Biochemist: The target is the chemotaxis protein CheW, and these are the two chains.
Target sequence: MTEQMLTGKDQIDNILQERARILAKPLDKEDGDGERIEVLSFMLNGEQYAVPMKYVKEVTLLRHLTSLPGTPDFILGIIGIRGRIISVTDLRVFFNLPRKGLSDYNKIIVLSGEGMEFAVLADQVNGVSSQNLSGLTAVPDTIRGIGKEFLSGVFPGPLILINAGAILTHPKLVVKRSDKRGR
Starting binder sequence: SNYLPIFFQDAEAARHFLRAVETGEFDPEVYPRPPDSLRDIIARLATDYELEYRSPDGTIVQFRQRQ

In silico complex, binder last:
């Protein structure tokens, strides 16, 4: 009798199994001259994630994180970078990954686009690579809710591609411009 | 662009934060011992940013850096 609780690792394992199944098929692949994308790859909880480089403004060590009382659990806090104040988001909340404490080696990846700027936490940053979009496979259906919208697919490796455009523009994470006033 | 949205669990938490930015004073029940990093950030928000928008439910505040 196993509980229906899925962790982020279980979701990642499902992605990996789906990728292995797709790789076993003869690919109608050789759109090998197809579109390529540069990505920044990084680690969260032992799994590889990537963001498109076009959204990456900078990568730096996590230093001087300031917690804010009364923020939801996906907000680690805020940090100052060269005169800018930037919010640091914990993507593990959205992907149902186990949360672990910060280390001296944690990095942040500053993402920018659509008039929005925020940072995401990384356990480690692996670097930039070129990926063939023809190798991108679907996100497994076992990922639900807001986390599903934030994933574009899986490259070989596996390397999980984050839909950074969706995060930067998501209505629940980005305040839409409006004449309305809050209290 | 220089937008800074900050998400709070509820409107009360956001109001306490905005009060601190607007007045420089920390409510001791919410911020009993604000660390220097928080004091510095609040001062920079008051000096270098403007409150541009607050969501209808009051949980999201958005600042824009002054030019």
């Amino acid at each position: 009798m196993t509980e229906q609780m899925l962790t982020g690792k279980d979701q990642i394992d499902n992605i990996l199994q789906e990728r292995a199944r797709i790789l076993a098929k003869p690919l109608d692949k050789e759109d090998g001259d197809g579109e390529r994308i540069e990505v920044l790859s990084f680690m969260l909880n032992g799994e590889q994630y990537a963001v498109p480089m076009k959204y990456v403004k900078e990568v730096t060590l996590l230093r001087h994180l300031t917690s804010l009382p009364g923020t939801p659990d996906f907000i680690l806090g805020i940090i100052g970078i060269r005169g800018r104040i930037i919010s640091v988001t914990d993507l593990r909340v959205f992907f149902n990954l186990p949360r672990k404490g910060l280390s001296d080696y944690n990095k942040i990846i500053v993402l920018s686009g659509e008039g929005m700027e925020f940072a995401v936490l990384a356990d480690q940053v692996n670097g930039v690579s070129s990926q063939n979009l023809s190798g991108l496979t679907a996100v497994p259906d076992t990922i639900r809710g807001i986390g599903k919208e934030f994933l574009s697919g899986v490259f070989p490796g596996p390397l999980i591609l984050i839909n950074a455009g969706a995060i930067l523009t998501h209505p629940k994470l980005v305040v839409k411009r409006s004449d309305k006033r809050g209290r | 662009s220089n937008y800074l949205p900050i998400f709070f669990q509820d409107a009360e938490a956001a109001r306490h934060f905005l009060r601190a930015v607007e007045t420089g004073e920390f409510d001791p029940e919410v911020y009993p011992r604000p660390p220097d990093s928080l004091r510095d950030i609040i001062a920079r928000l008051a000096t270098d940013y403007e409150l541009e928008y607050r969501s209808p439910d009051g949980t999201i505040v958005q600042f824009r850096q002054r030019q």
Structures and outcomes alike are computed here: each verdict rests on a predicted interface, not on a measured affinity. The first mutation is I60V, in the binder's third strand, where I60 has no lasting contact with the target. Does trimming one carbon matter?

Structural biologist: It does in the model. The variant is predicted to bind better than the starting design, so V60 is carried forward. V60 itself only grazes the target's V175, but the binder settles differently: I6 now rests on L68 and F7 reaches K172, while F7 gives up F74 and I75. The contacts don't show why so small a trim helps.

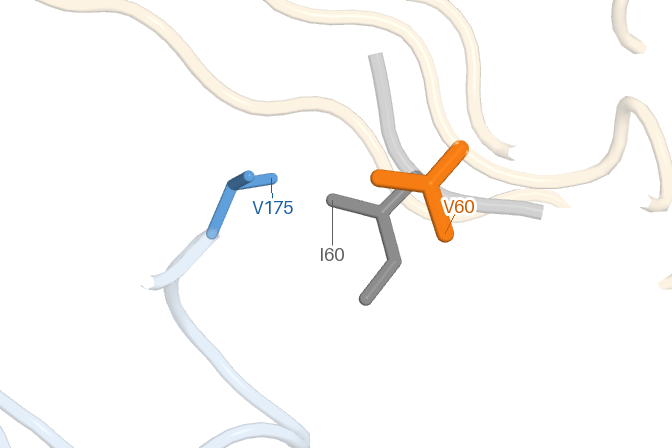
Close-up of I60V, with the old side chain in gray, the new one in orange and the target's V175 in blue. The close-ups each come from a single predicted structure, whose polar contacts are dashed; the text goes by what most predictions agree on, which may be fewer bonds.

Biochemist: Next come two mutations together, P5N and Q9K. P5, in the first strand, lies against the target's M116 and V175. Q9, in the loop that follows, pairs backbone to backbone with G70 and covers G70, T71 and P72.

Structural biologist: The pair is predicted to stabilize the complex, and both mutations stay. N5 keeps V175 but leaves M116, and K9 repeats every contact of Q9. V60 now sits more firmly on V175. Nothing here says which mutation matters, so the credit is shared for now.

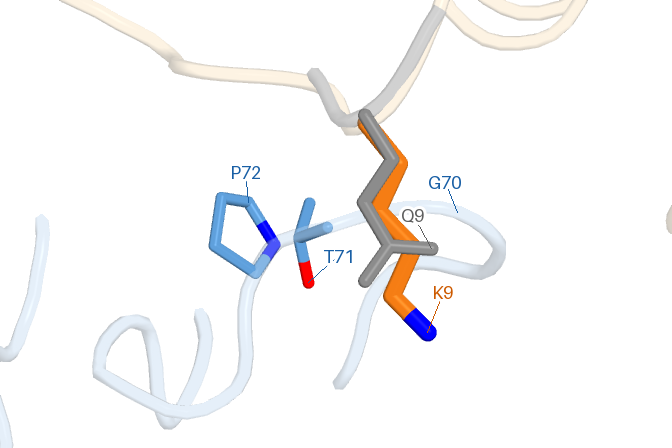
Close-up of Q9K beside the target's G70, T71 and P72.

Biochemist: Now F8I with K9E. F8 sits against the target's T71, and K9 is the residue just described. One mutation removes an aromatic ring, the other reverses a charge.

Structural biologist: This variant is predicted to bind worse than the best design so far, which stays as it was. I8 touches G70 instead of T71, and E9 keeps its backbone pairing but covers only P72. N5 gains a side-chain hydrogen bond to the backbone of V175, which doesn't make up the difference. Losing the ring's broad surface may be part of the cause, though the two mutations can't be separated.

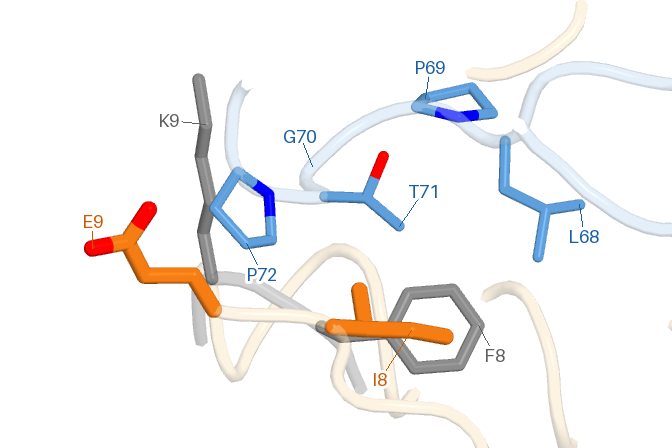
Close-up of F8I and K9E with the target's L68, P69, G70, T71 and P72.

Biochemist: What about F7Y with K9D? F7 lies along the target's P72, K172, L173 and V174, and tyrosine would add a hydroxyl there. K9 again goes from positive to negative.

Structural biologist: The prediction barely moves, so the best design so far is kept. Y7 still covers P72 and L173, swaps K172 and V174 for F74 and I75, and its side chain hydrogen-bonds to the backbone of L173 and V174. D9 keeps all of K9's contacts. The new hydrogen bonds may simply offset contacts lost elsewhere, such as I6 on L68.

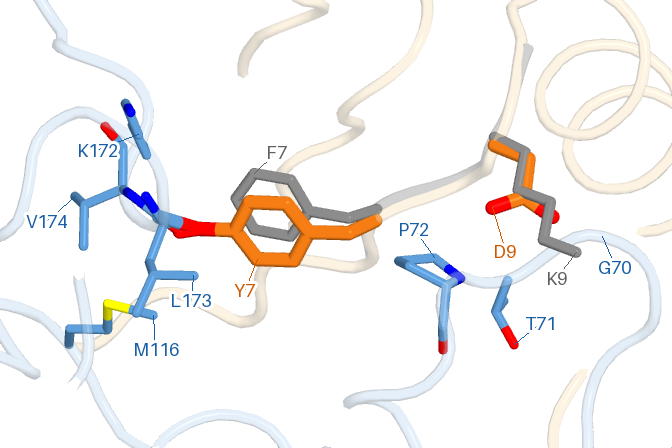
Close-up of F7Y and K9D with the target's G70, T71, P72, M116, K172, L173 and V174.

Biochemist: Then a triple: F7L, F8H and L38F. F7 and F8 have the contacts already given, and L38, in the second helix, rests on the target's T66.

Structural biologist: It is predicted to destabilize the complex severely, and none of the three is kept. The binder shifts. L7 holds only P72 and F74, H8 merely brushes G70, T71 and P72, and F38 moves to L68 and P69. F17 also loses L68. Two aromatic rings leave the same patch at once, a plausible cause, but no single mutation can be blamed.

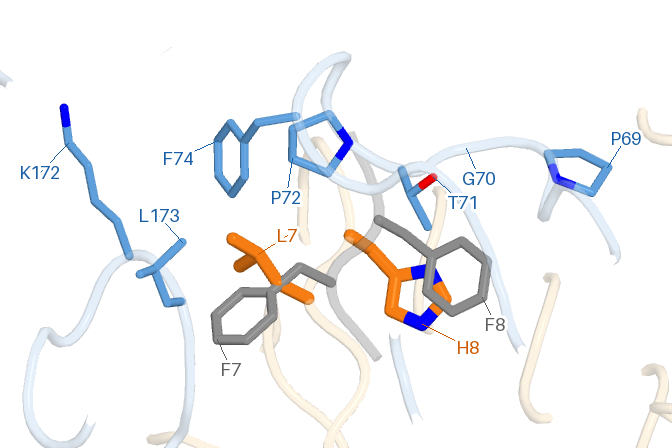
Close-up of F7L and F8H with the target's P69, G70, T71, P72, F74, K172 and L173.

Biochemist: F17Q is a single mutation. F17, in the first helix, sits against the target's L68. Can a polar side chain of moderate length stand in for the ring?

Structural biologist: Not according to the model, which has it binding far worse, so F17 remains. Q17 only skims P69 and no longer holds L68. The likely reason is polarity: an amide gains little from lying beside a leucine, where a phenyl ring suits well.

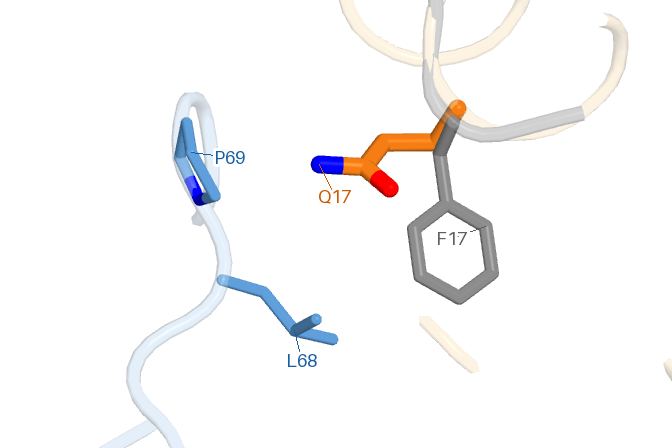
Close-up of F17Q with the target's L68 and P69.

Biochemist: L4V and Y49P come together. L4 is in the first strand, against the target's I85, I86 and S87. Y49, in the second strand, rests on I85, and its side chain hydrogen-bonds to that residue's backbone.

Structural biologist: Surprisingly, the variant is predicted to bind about as well as the best design so far, which is left unchanged. V4 touches its neighbors only lightly and P49 loses the target altogether. In exchange, N2 hydrogen-bonds to S112 and lies against G115 and M116. Those gains may balance the losses.

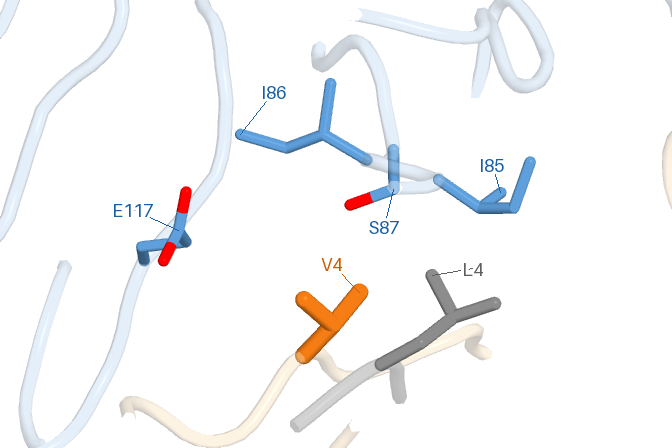
Close-up of L4V with the target's I85, I86, S87 and E117.

Biochemist: K9Q puts back the starting residue at position 9 while N5 stays. K9 still has its backbone pairing with the target's G70 and its contacts with G70, T71 and P72.

Structural biologist: Predicted binding is essentially unchanged, and K9 is retained. Q9 makes the same contacts, so the positive charge seems to add little. This also clarifies the earlier pair: with K9 nearly neutral, most of that predicted gain appears to belong to P5N.

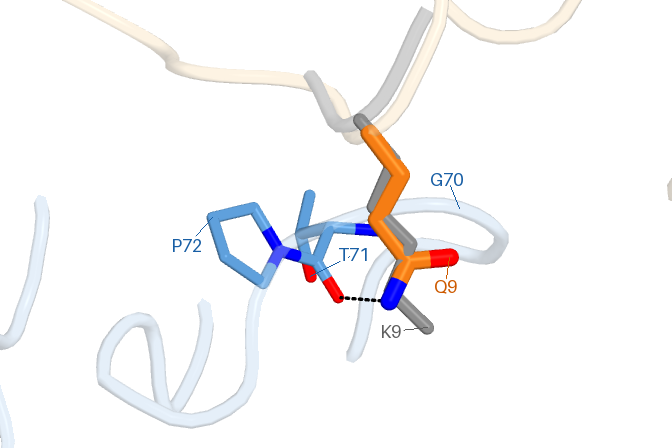
Close-up of K9Q with the target's G70, T71 and P72.

Biochemist: F8L and K9F move the aromatic ring one residue along. F8 starts on the target's T71, K9 on G70, T71 and P72.

Structural biologist: The variant is predicted to bind far worse, so both original residues stay. L8 shifts to G70, while F9 keeps only the backbone pairing, its ring finding no steady partner. A ring at position 9 doesn't appear to replace one at position 8, though the two mutations were made together.

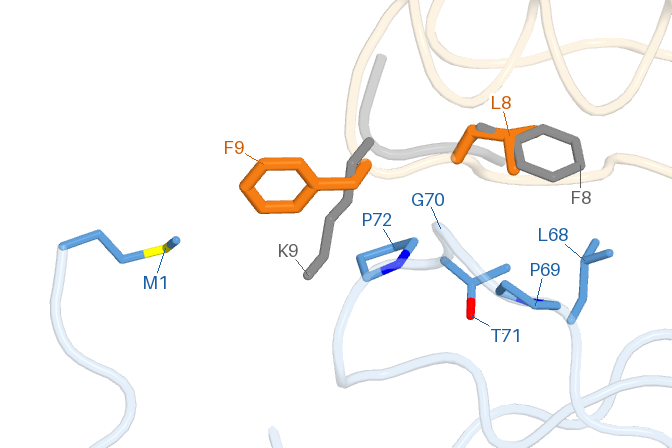
Close-up of F8L and K9F with the target's M1, L68, P69, G70, T71 and P72.

Biochemist: Another triple adds bulk: I6W, A13Y and Y31R. I6 rests on the target's L68, A13 on G70 and Y31 on P69.

Structural biologist: The complex is predicted to be strongly destabilized, and the best design so far stands. W6 touches L68 and I78, Y13 reaches P69, and R31 finds nothing steady. The binder moves, and F8 loses T71 while F17 loses L68. Crowding is a reasonable guess, but which residue causes it is open.

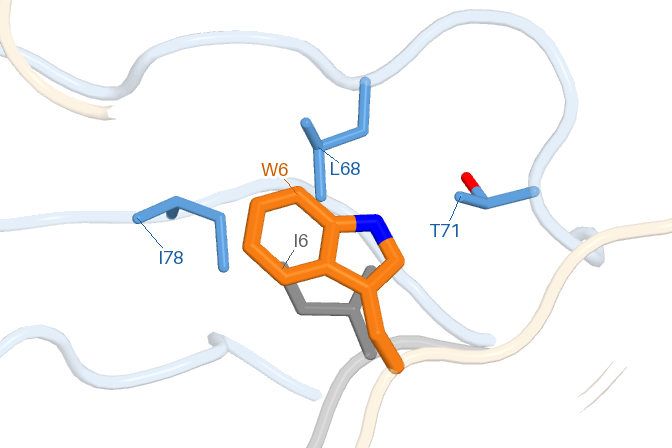
Close-up of I6W with the target's L68, T71 and I78.

Biochemist: Y3H and E52R act around one target residue, R177. Y3 hydrogen-bonds to it and lies against it, while E52 forms a salt bridge with it.

Structural biologist: No real change is predicted, and neither mutation is kept. H3 turns to G115, with a side-chain hydrogen bond to its backbone, and pairs backbone to backbone with G115 and E117. R52 has no steady contact, as expected for a positive charge near an arginine. The new bonds at position 3 may compensate for the lost salt bridge.

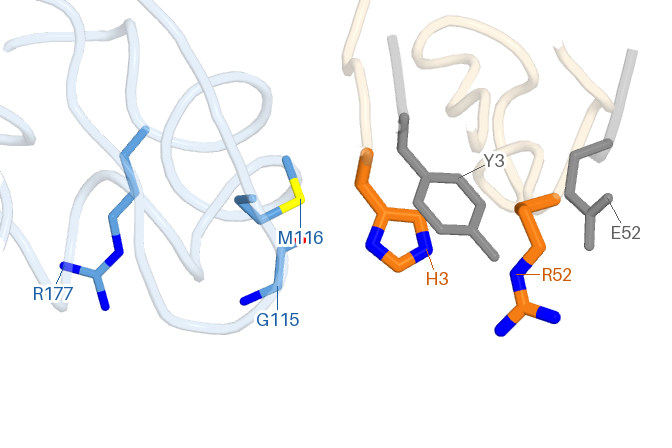
Close-up of Y3H and E52R with the target's G115, M116 and R177.

Biochemist: A13N and I41M are next. A13 sits on the target's G70, and I41, in the second helix, on T66, I78 and I85. Methionine is longer and more flexible than isoleucine.

Structural biologist: The pair is predicted to bind better, so N13 and M41 join the best design so far. N13 stays on G70. M41 keeps all its old neighbors and adds I79, even as S37 loses a hydrogen bond to T66. The extra reach of methionine may help, but the two mutations are never tested apart.

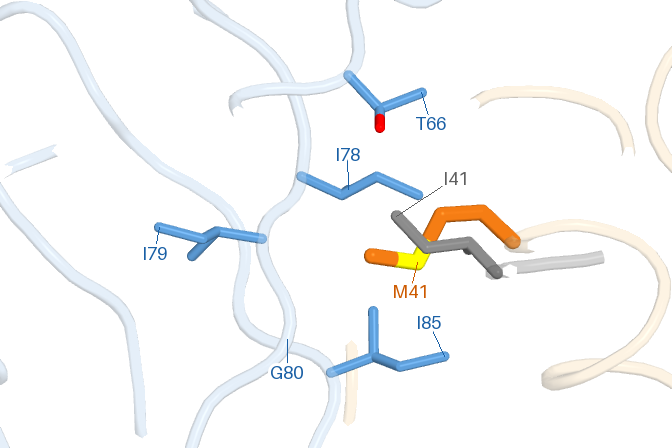
Close-up of I41M with the target's T66, I78, I79, G80 and I85.

Biochemist: I6W returns, this time alone, on the design with N13 and M41. I6 still rests on the target's L68.

Structural biologist: Alone, it is still predicted to bind far worse, and I6 is kept. W6 again touches both L68 and I78, yet L4 loses I86 and M41 loses T66. The large ring probably displaces its neighbors. The mutation is harmful enough by itself to account for much of the earlier triple's loss.

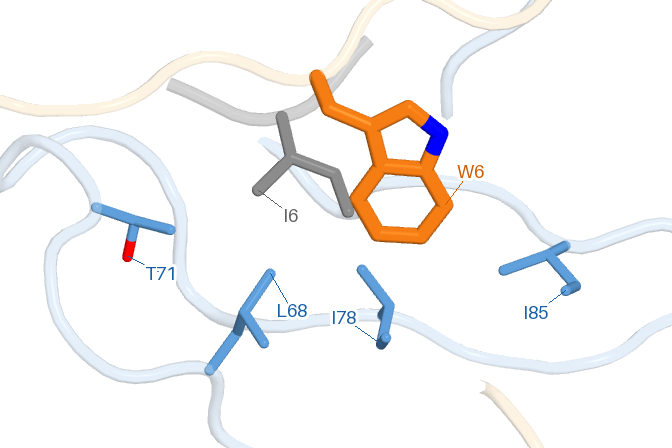
Close-up of I6W with the target's L68, T71, I78 and I85.

Biochemist: Y3F with L4F: Y3 lies against the target's M116 and R177, L4 against I85, I86 and S87. One mutation removes a hydroxyl and the other adds a ring.

Structural biologist: The two are predicted to leave binding about where it was, so they are not carried forward. F3 covers G115 and M116 and pairs through its backbone with G115 and E117. F4 stays on I85 and I86. The strand seems to tolerate either side chain because backbone pairing does some of the holding.

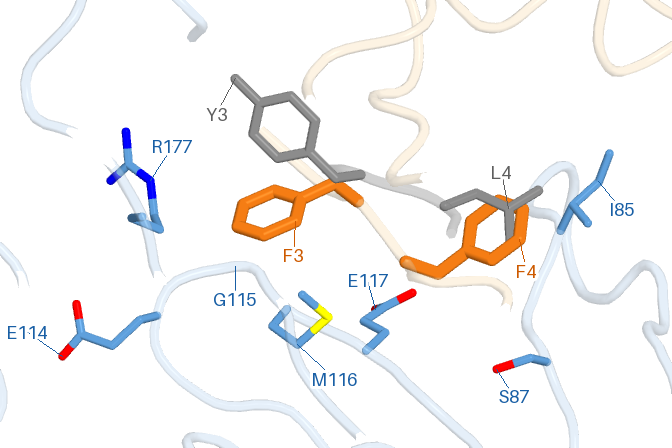
Close-up of Y3F and L4F with the target's I85, S87, E114, G115, M116, E117 and R177.

Biochemist: Now F8N, L51E and Q62F. F8 is on the target's T71, L51 has no steady target contact, and Q62, in the third strand, only grazes M116, V175 and R177.

Structural biologist: This one is predicted to bind far worse, and the best design so far is untouched. F62 does gain M116, V174 and V175, but N8 is left with glancing contacts, E51 still touches nothing, and F17 loses L68. Losing the ring at position 8 is a likely contributor, though three mutations share the result.

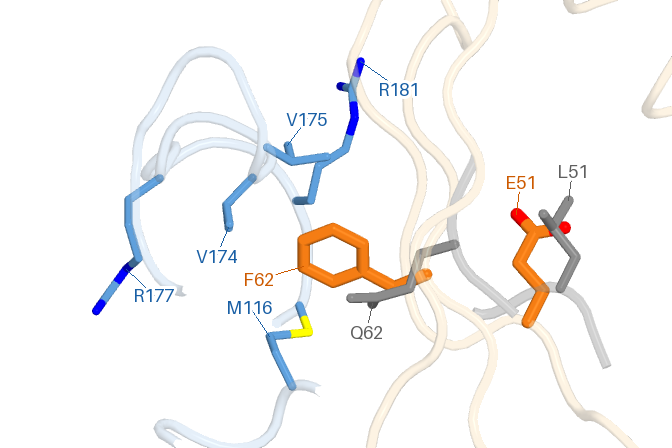
Close-up of L51E and Q62F with the target's M116, V174, V175, R177 and R181.

Biochemist: F17W keeps an aromatic ring on the target's L68 but makes it larger. It comes with Q62M, at the lightly touching position just discussed.

Structural biologist: The prediction is again far worse, and both mutations are dropped. W17 still lies on L68, and M62 settles on R177. So the contact at position 17 survives while the complex suffers. Tryptophan's size may be the trouble, but Q62M could share the blame.

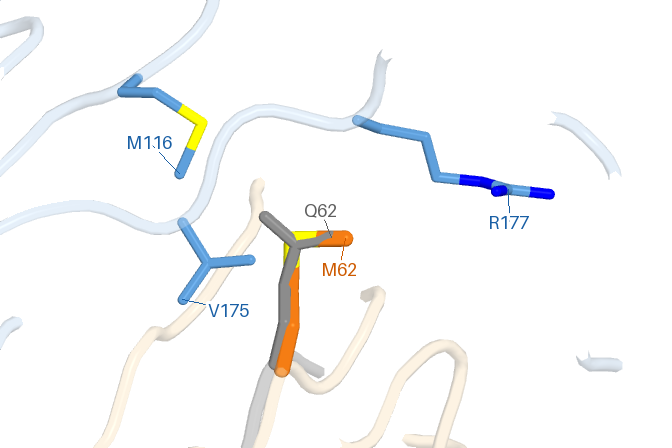
Close-up of Q62M with the target's M116, V175 and R177.

Biochemist: F7P, D27S and L51F come as a set. F7 covers the target's P72, F74, K172, L173 and V174, while D27 and L51 have no steady target contact. Proline is much smaller than phenylalanine, and rigid.

Structural biologist: The set is predicted to stabilize the complex, and all three mutations are carried forward. P7 holds P72, F74, I75 and L173, and S27 and F51 still touch nothing. N5 now hydrogen-bonds through its side chain to the backbone of V175. A rigid proline may suit this stretch, but the gain belongs to the set.

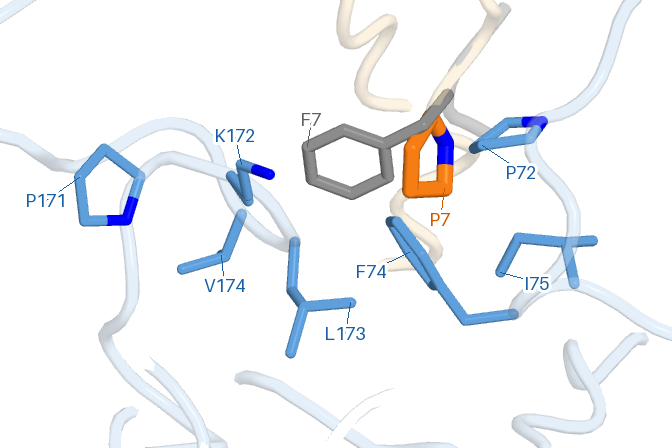
Close-up of F7P with the target's P72, F74, I75, P171, K172, L173 and V174.

Biochemist: S1F puts a large hydrophobic ring at the very start of the chain, where S1 only brushes the target's G115.

Structural biologist: It is predicted to bind worse, so S1 stays. F1 also just brushes G115, while P7 loses L173 and V60 loses V174. The added ring finds no hydrophobic surface to cover, which may be why it doesn't pay.

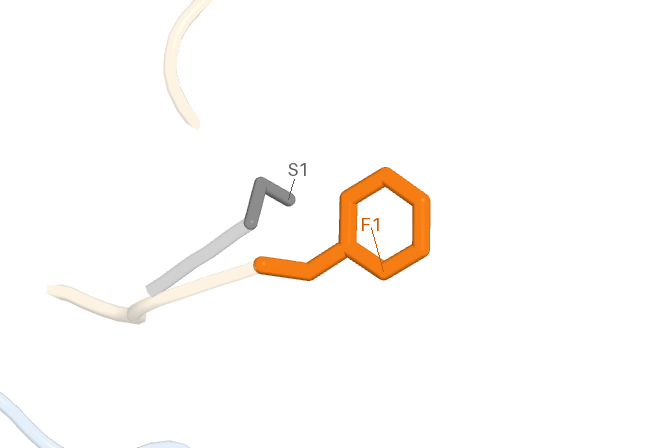
Close-up of S1F, with no target residue close enough to be drawn.

Biochemist: Which design ends up best, and how does it compare with the start?

Structural biologist: The one with P7, S27 and F51, which also carries N5, K9, N13, M41 and V60. It is predicted to bind far better than the starting design.
Final binder sequence: SNYLNIPFKDAENARHFLRAVETGEFSPEVYPRPPDSLRDMIARLATDYEFEYRSPDGTVVQFRQRQ

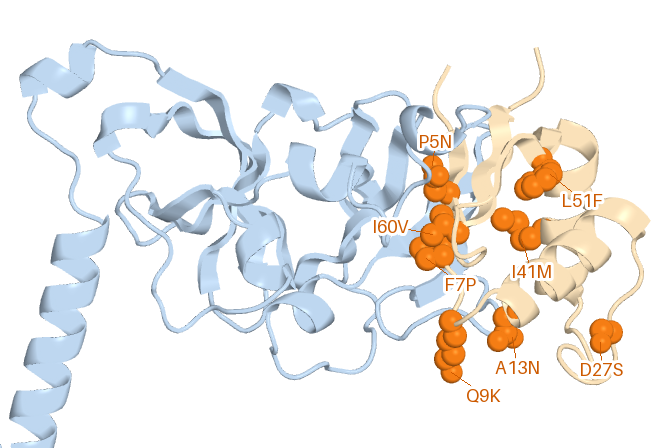
The whole final complex, target in pale blue and binder in pale orange, with the side chains that differ from the start as orange spheres.

Biochemist: So what does this target want from a binder?

Structural biologist: The predictions favor a snug hydrophobic fit around the target's L68 to P72, with the binder's first strand anchored alongside. F17 should stay phenylalanine: glutamine alone is predicted to be far worse, and tryptophan fails too, though with a partner. I6 should stay modest in size, since tryptophan fails alone. F8 looks best left as phenylalanine. Isoleucine, histidine, leucine and asparagine all lose ground there, but always alongside other mutations.

Biochemist: And the remaining positions?

Structural biologist: N5 is favored near V174 and V175, where its side chain can also bond to backbone. M41 suits the patch formed by T66, I78, I79 and I85, with the doubt that N13 came with it. Position 7 accepts proline or tyrosine in the sets tried. Position 9 is forgiving of lysine or glutamine because its backbone does the pairing, while phenylalanine and glutamate there appear only in losing pairs. Positions 3 and 4 tolerate several side chains.

Biochemist: What should a designer avoid?

Structural biologist: The predictions speak against a polar side chain in place of F17, extra bulk at position 6, and a large hydrophobic residue at position 1. They also hint that Q62 shouldn't become phenylalanine or methionine, though both came with other changes. More contact isn't always better: W6 touches more of the target than I6 does, and is still predicted to bind far worse.